# Mutating a minibinder along the strands of a helix-turn-helix protein

The surface this binder covers is a pair of short strands, the turn between them and the loops on either side, near the N-terminus of a helix-turn-helix protein from Pseudogracilibacillus auburnensis. The target sequence may be just one domain of that protein.

Target: MNTRGYGPVYIEKGKDYVFCNEELEPVFERHALEAISEKWNRGCSIEQIAIEYERDPDEIFLAIFHQAREGKIVRKLNYRKPIKHLKIKKNVPTVIEYENRRYVYEPQNIRR

Starting binder, 69 residues: GLHATVFMKDFTVQIAEEDGLLRIEPIPKDPSIRHYIKSARNSKDGKTVDLTIRDSNGNTYRPIAELHN

This is the structural model for those sequences.
Amino acid sequence: MNTRGYGPVYIEKGKDYVFCNEELEPVFERHALEAISEKWNRGCSIEQIAIEYERDPDEIFLAIFHQAREGKIVRKLNYRKPIKHLKIKKNVPTVIEYENRRYVYEPQNIRR
Amino acid sequence: GLHATVFMKDFTVQIAEEDGLLRIEPIPKDPSIRHYIKSARNSKDGKTVDLTIRDSNGNTYRPIAELHN
């Protein structure tokens, strides 16, 4: 299921579920994902990359984790403490705003 | 089957039994706003579903749905 958090979910009766990372946008353009890998491997921080790409730092962390699973990461990826109350603002030349401003994730991923 | 509808100010949550599972669907009044189910617990006696829901504006909701036939 590639559109978690945007449509119906299903649970087993009598069970207690947590749906992890549902508010994070998982999708990156291929060229951006490849560039993020290179920046990380060269020593850029998650926060620097997040500012550059106008993405949540947690989204950048998960993207780098994805690339690590693909064998494309040569620099160890360490646990991050969550950043509360800060959001990366779109259209920054350098302004960071931490408030759940996210791309609205339309069902086009399902229909297209 | 078991079902519920929870009416919130800006969205509803529909819960229905489907193929032996509980289907939980938030339906926004404004279709540009997304609602994320962060957690869902059906009680051991099956009578309630506790939800944690967050929307794309950063609001968090913790409704409790009472299921009925």

The binder's third strand pairs with target V9 and I11 through backbone hydrogen bonds, while its fourth pairs with target K15, Y17 and F19. Each mutant is built on the running best and compared with it. All structures and outcomes here are computed, with the effect of each sequence change inferred from a predicted complex rather than measured.

## Mutant 1

The predicted binding verdict for G to W at position 20, N to E at 42 and G to L at 58: worsened.

No reliable pose emerges. Binder N42, in the fourth strand, had hydrogen-bonded to the backbone of target G14 and K15, while G20 only grazed the target and G58 made no lasting contact. Losing either the asparagine or the flexible glycines could be responsible.

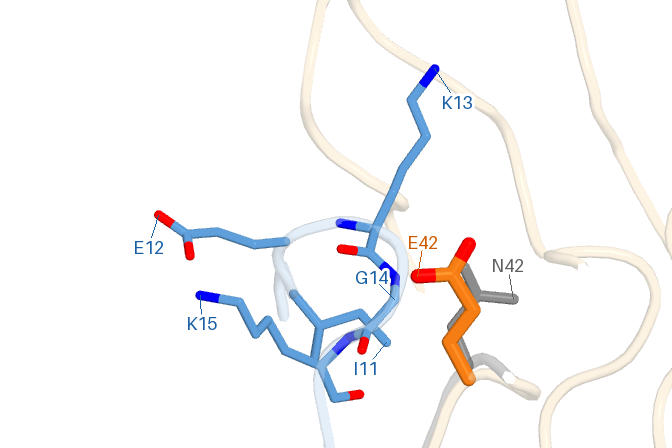
N42E laid onto the earlier pose near target G14 and K15, with the old side chain gray, the new one orange and target residues blue. Only one of the repeated predictions is pictured each time, with dashes for its possible hydrogen bonds; the description keeps to bonds found in a majority of the models.

## Mutant 2

One would expect G to Q at position 46 to make the binder hold the target much more tightly.

This loop glycine had no lasting contact, whereas glutamine is long enough to rest against target K13. Elsewhere, binder R34 gains target N2 and G5, and binder H35 forms a backbone hydrogen bond with G5, although binder Y36 leaves target Y6. The added contact may help seat the whole fourth strand. This becomes the running best.

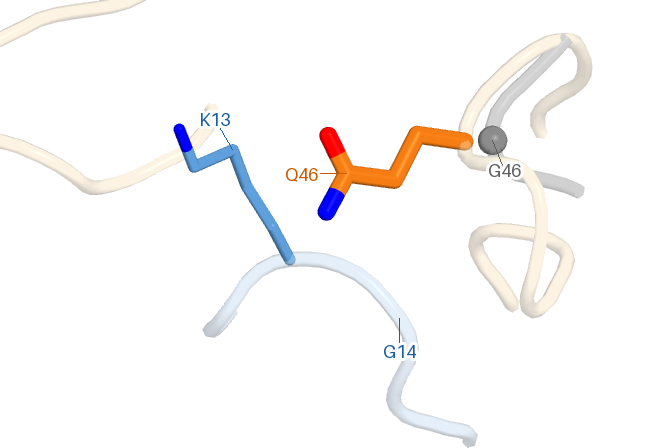
G46Q beside target K13 and G14.

## Mutant 3

Versus the running best, I to T at position 64 is predicted to bind much worse.

Neither residue engages the target from this spot in the seventh strand, yet binder R34 and H35 lose target G5, and binder Y36 loses target R4. Direct contacts cannot explain this; perhaps the smaller, polar threonine supports the fold less well.

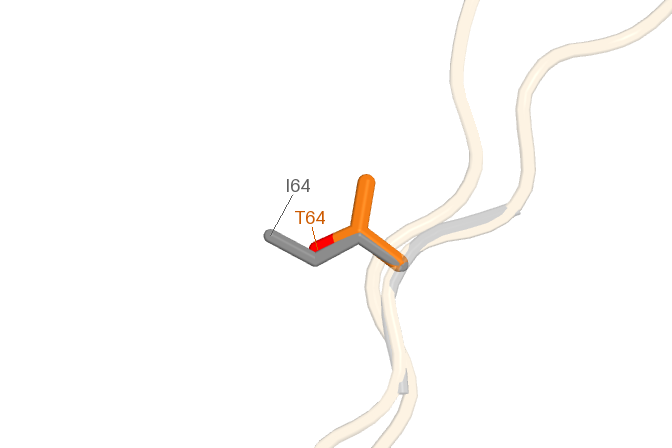
I64T, with the old binder laid onto the new pose and no target residue close enough to draw.

## Mutant 4

For L to F at position 2, E to S at 18 and Y to R at 36, the computed verdict is sharply worsened binding.

Binder S18 cannot keep the glutamate's hydrogen bond to target Y10, and F2 gives up a faint touch on target K13. Binder R36 hydrogen-bonds to target Y6 and the backbone of E22, but loses R4, and its neighbours R34 and H35 let go of target G5. New hydrogen bonds alone do not ensure a better interface.

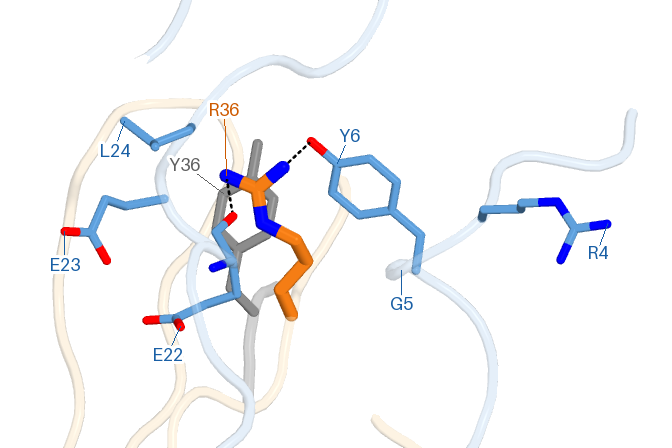
Y36R among target R4, G5, Y6, E22 and E23.

## Mutant 5

With H to K at position 35, K to R at 44 and R to K at 54, one would expect weaker binding.

Binder positions 44 and 54 still only brush target G14 and E23, respectively. The clearer changes are that K35 lacks the histidine's backbone hydrogen bond to target G5, and binder N42 loses target K13. The bond to G5 may matter, though it is not tested alone.

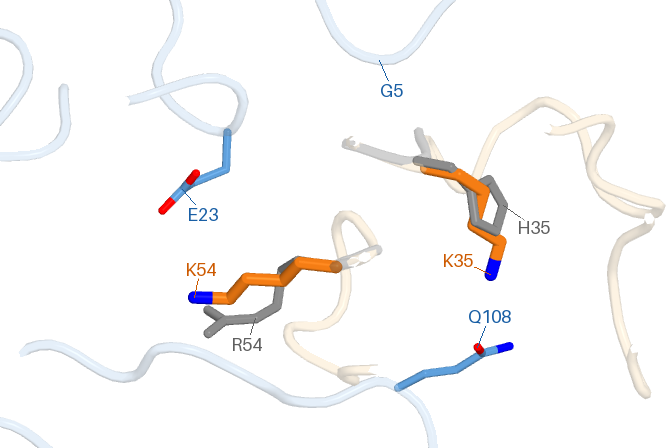
H35K and R54K near target G5 and E23, with the old binder laid onto the new pose.

## Mutant 6

Against the running best, K to I at position 38 binds worse in the prediction.

The fourth strand keeps its backbone hydrogen bond to target F19, but isoleucine cannot replace the lysine's salt bridge and side-chain contact with target E23. This acidic patch appears to favor a positive partner.

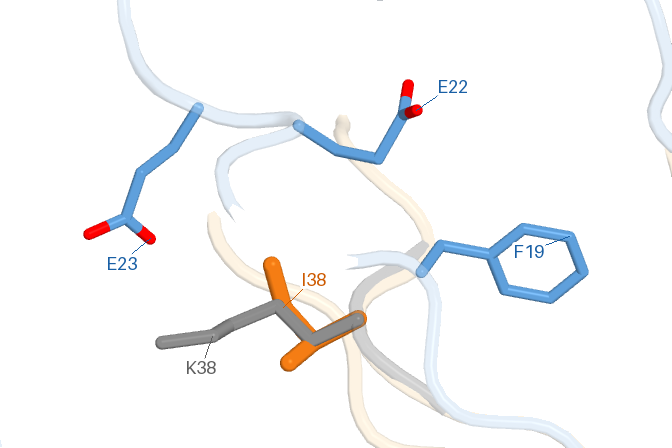
K38I near target F19, E22 and E23, with the old binder laid onto the new pose.

## Mutant 7

The modelled verdict on P to A at position 26, R to D at 34 and R to V at 54: binding worsened.

Binder R34 had stretched from its loop across target N2, G5 and Y6. The shorter aspartate keeps only Y6, despite adding a hydrogen bond there. Binder A26 and V54 lose faint contacts with target G7 and E23. The H35 bond to target G5 and the K38 salt bridge also go, so the loss may have several sources.

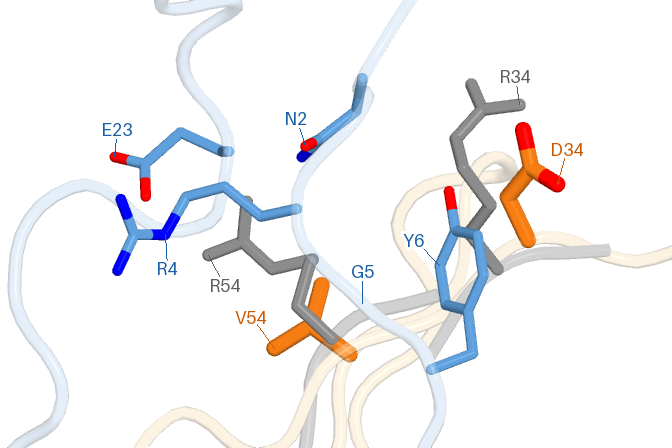
R34D and R54V with target N2, G5, Y6 and E23.

## Mutant 8

One would expect R to K at position 34, on its own, to loosen the binder's hold.

Lysine preserves the charge but contacts only target G5, giving up N2 and Y6. Together with the aspartate mutant, this suggests that arginine's reach and broad, flat tip count for more than charge alone.

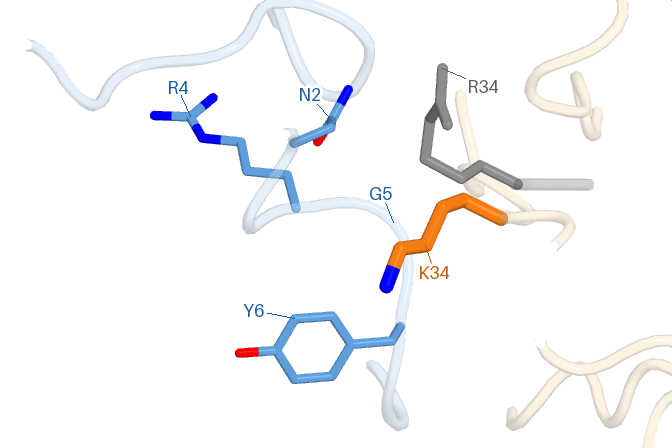
R34K beside target N2, R4, G5 and Y6.

## Mutant 9

Compared with the running best, L to Y at position 22, H to L at 35 and N to K at 42 are predicted to bind far worse.

The complex has no dependable pose. All three original residues made backbone hydrogen bonds: binder L22 to target I11, H35 to G5 and N42 to K15. Tyrosine might crowd the place leucine occupied against target I11 and K13, but the blame cannot be divided.

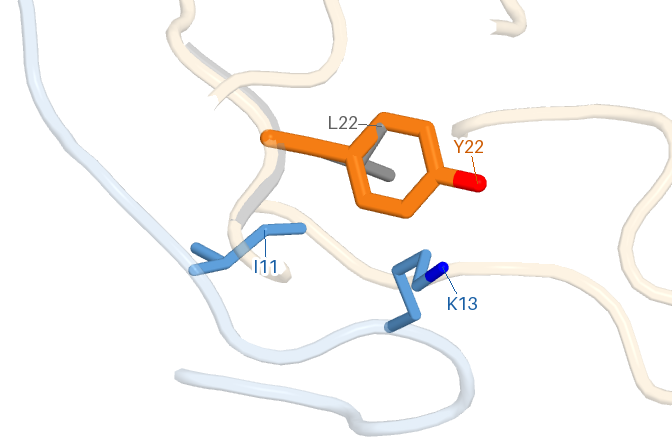
L22Y laid onto the earlier pose beside target I11 and K13.

## Mutant 10

The predicted verdict for I to K at position 24: binding greatly worsened.

Binder I24, in the third strand, lay against target V9 and I11 and shared a backbone hydrogen bond with V9. With lysine, the prediction settles on no convincing arrangement. Pressing a charge against these hydrophobic side chains is probably costly.

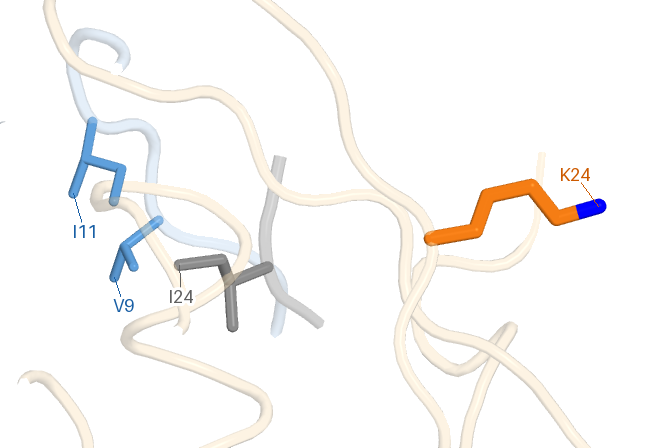
I24K laid onto the earlier pose beside target V9 and I11.

## Mutant 11

One would expect the mutant with S to L at position 56 to bind more weakly.

The loop serine had no regular partner, and leucine only skims target E23 and N109. Meanwhile, binder R34 loses target N2 and G5, and H35 loses its bond to G5. The extra bulk may disturb that end of the interface while offering little in return.

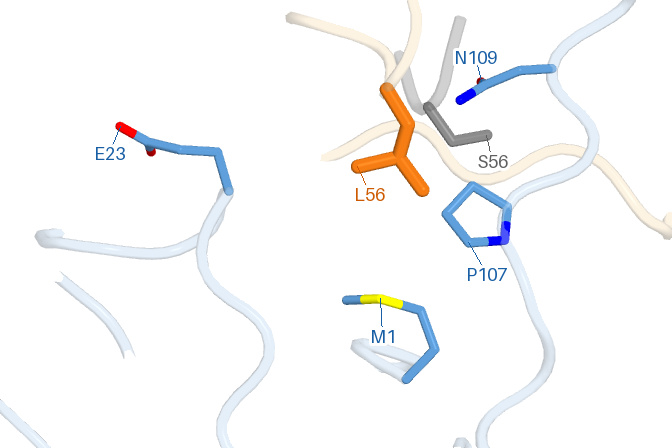
S56L near target E23 and N109, with the old binder laid onto the new pose.

## Mutant 12

Versus the running best, L to I at position 2, A to G at 40 and R to L at 41 give far worse predicted binding.

No trustworthy pose is found. Binder L2 was peripheral, but A40 touched target I11 and paired with the backbone of Y17, while R41 lay against target D16. Glycine may loosen the fourth strand, and leucine removes a positive charge beside an acid.

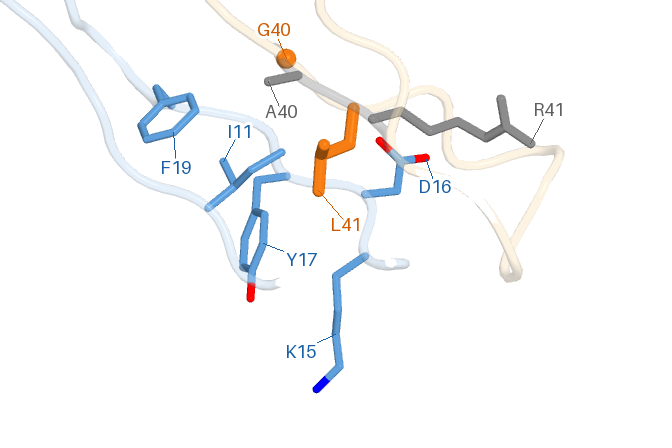
A40G and R41L laid onto the earlier pose near target I11, D16 and Y17.

## Mutant 13

For L to I at position 21, E to Y at 25 and N to M at 42, the modelled verdict is severely worsened binding.

The placement is too uncertain to read new contacts. Binder L21 had covered target Y10, I11 and E12, and E25 had met target P8. Every replacement of N42 has now come with an unresolved pose. Its small amide may suit the backbone of the target's turn, though it never changes alone.

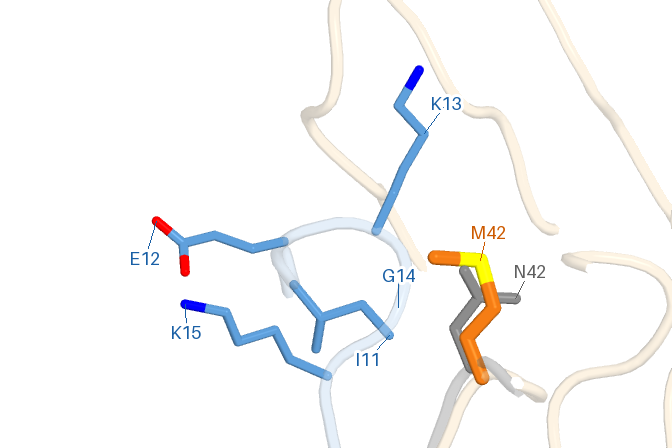
N42M laid onto the earlier pose near target K13, G14 and K15.

## Mutant 14

Given I to L at position 24, P to V at 31 and K to E at 38, one would expect much weaker binding.

Binder L24 retains target V9 and I11, and V31 loses only a passing contact with target Y6. Binder E38 breaks the salt bridge and brings a negative charge near target E23, a plausible cost given the isoleucine result. Binder R34, H35 and I37 also lose target N2, G5 and V9, respectively.

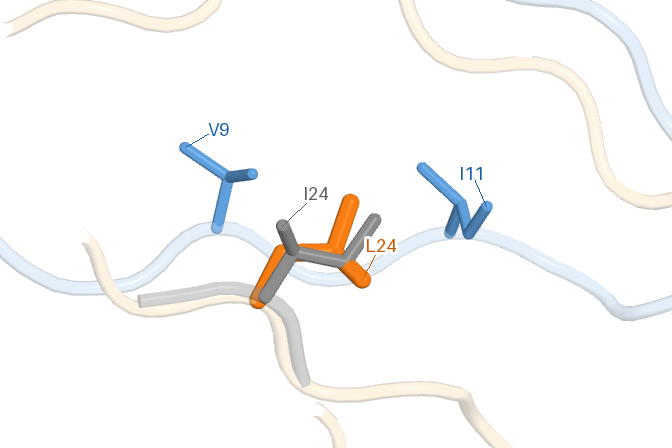
I24L beside target V9 and I11, with the old binder laid onto the new pose.

## Mutant 15

Relative to the running best, Y to A at position 36 is computed to bind far worse.

Alanine still meets target E22 and E23 but no longer reaches R4 or G5. As with arginine here, binder R34 and H35 also lose G5. The tyrosine ring seems to hold the target's N-terminal loop where its neighbours can engage it.

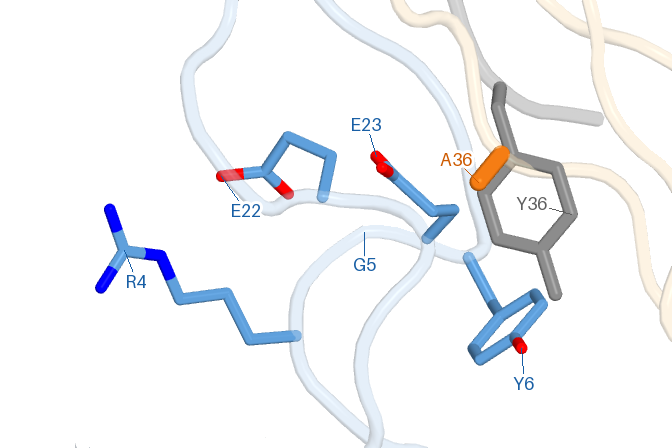
Y36A among target R4, G5, Y6, E22 and E23.

## Mutant 16

The predicted binding verdict for Q to E at position 14, E to M at 18 and N to Y at 59: improved.

The pose shifts. In the sixth strand, binder Y59 meets target K89, which asparagine did not, and binder F7 gains target Y98. Binder E14 stays off the interface, while M18 gives up the hydrogen bond to target Y10, so that bond appears dispensable. A ring against lysine's long chain is a plausible benefit, but no mutation can take sole credit. All three enter the running best.

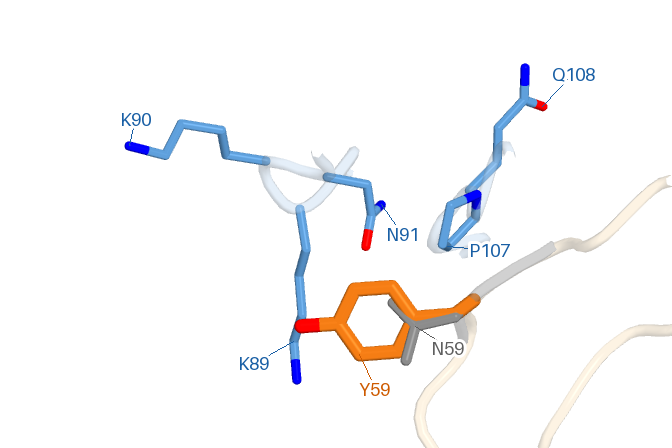
N59Y near target K89 and K90, with the old binder laid onto the new pose.

## Mutant 17

One would expect E to F at position 25, A to V at 40 and S to M at 43 to weaken binding.

Binder F25 keeps target G7 and P8, V40 keeps I11 and Y17, and M43 loses a light touch on G14. The pose moves, however. Binder K38 gains a salt bridge to target E22, but F7 loses Y98, L21 loses E12 and L22 loses side-chain contact with I11. The larger residues may nudge the strands out of their fit.

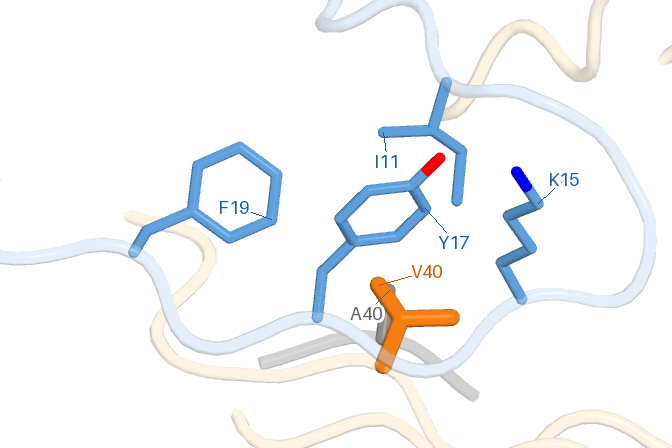
A40V near target I11 and Y17, with the old binder laid onto the new pose.

## The resulting binder

The best design overall is mutant 16, carrying Q14E, E18M, G46Q and N59Y. Its modelled interface is confident, and it is predicted to bind far better than the starting binder.

Final sequence: GLHATVFMKDFTVEIAEMDGLLRIEPIPKDPSIRHYIKSARNSKDQKTVDLTIRDSNGYTYRPIAELHN

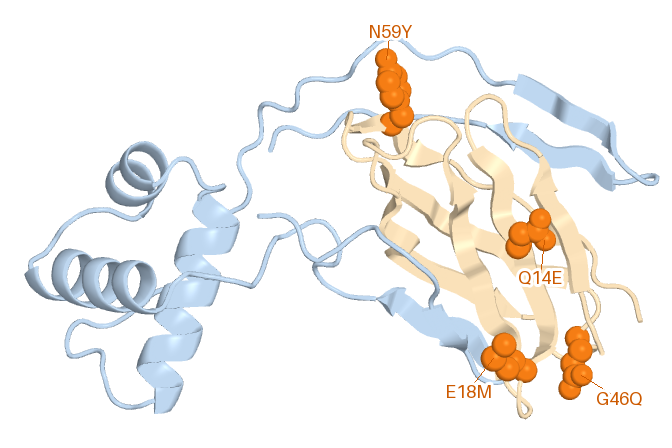
The final complex, with the target pale blue, the binder pale orange and side chains that differ from the start shown as orange spheres.

## What this target wants

The predictions favor two binder strands paired with the target's backbone, with hydrophobic L22, I24 and I37 against target V9, I11 and F19. Less certainly, they favor keeping a small alanine at binder position 40 and asparagine at 42, beside the target's turn.

Around that core, they favor glutamine at 46 against target K13, a positive side chain at 38 for target E23, and arginine at 34 and tyrosine at 36 across the target's N-terminal loop, where H35 bonds to G5. Tyrosine at 59 may extend the interface to target K89.

They disfavor a charge at 24, losing the charge at 38, shorter side chains at 34 or 36, and leucine at 56. Even away from the interface, they favor keeping isoleucine at 64 over a polar threonine.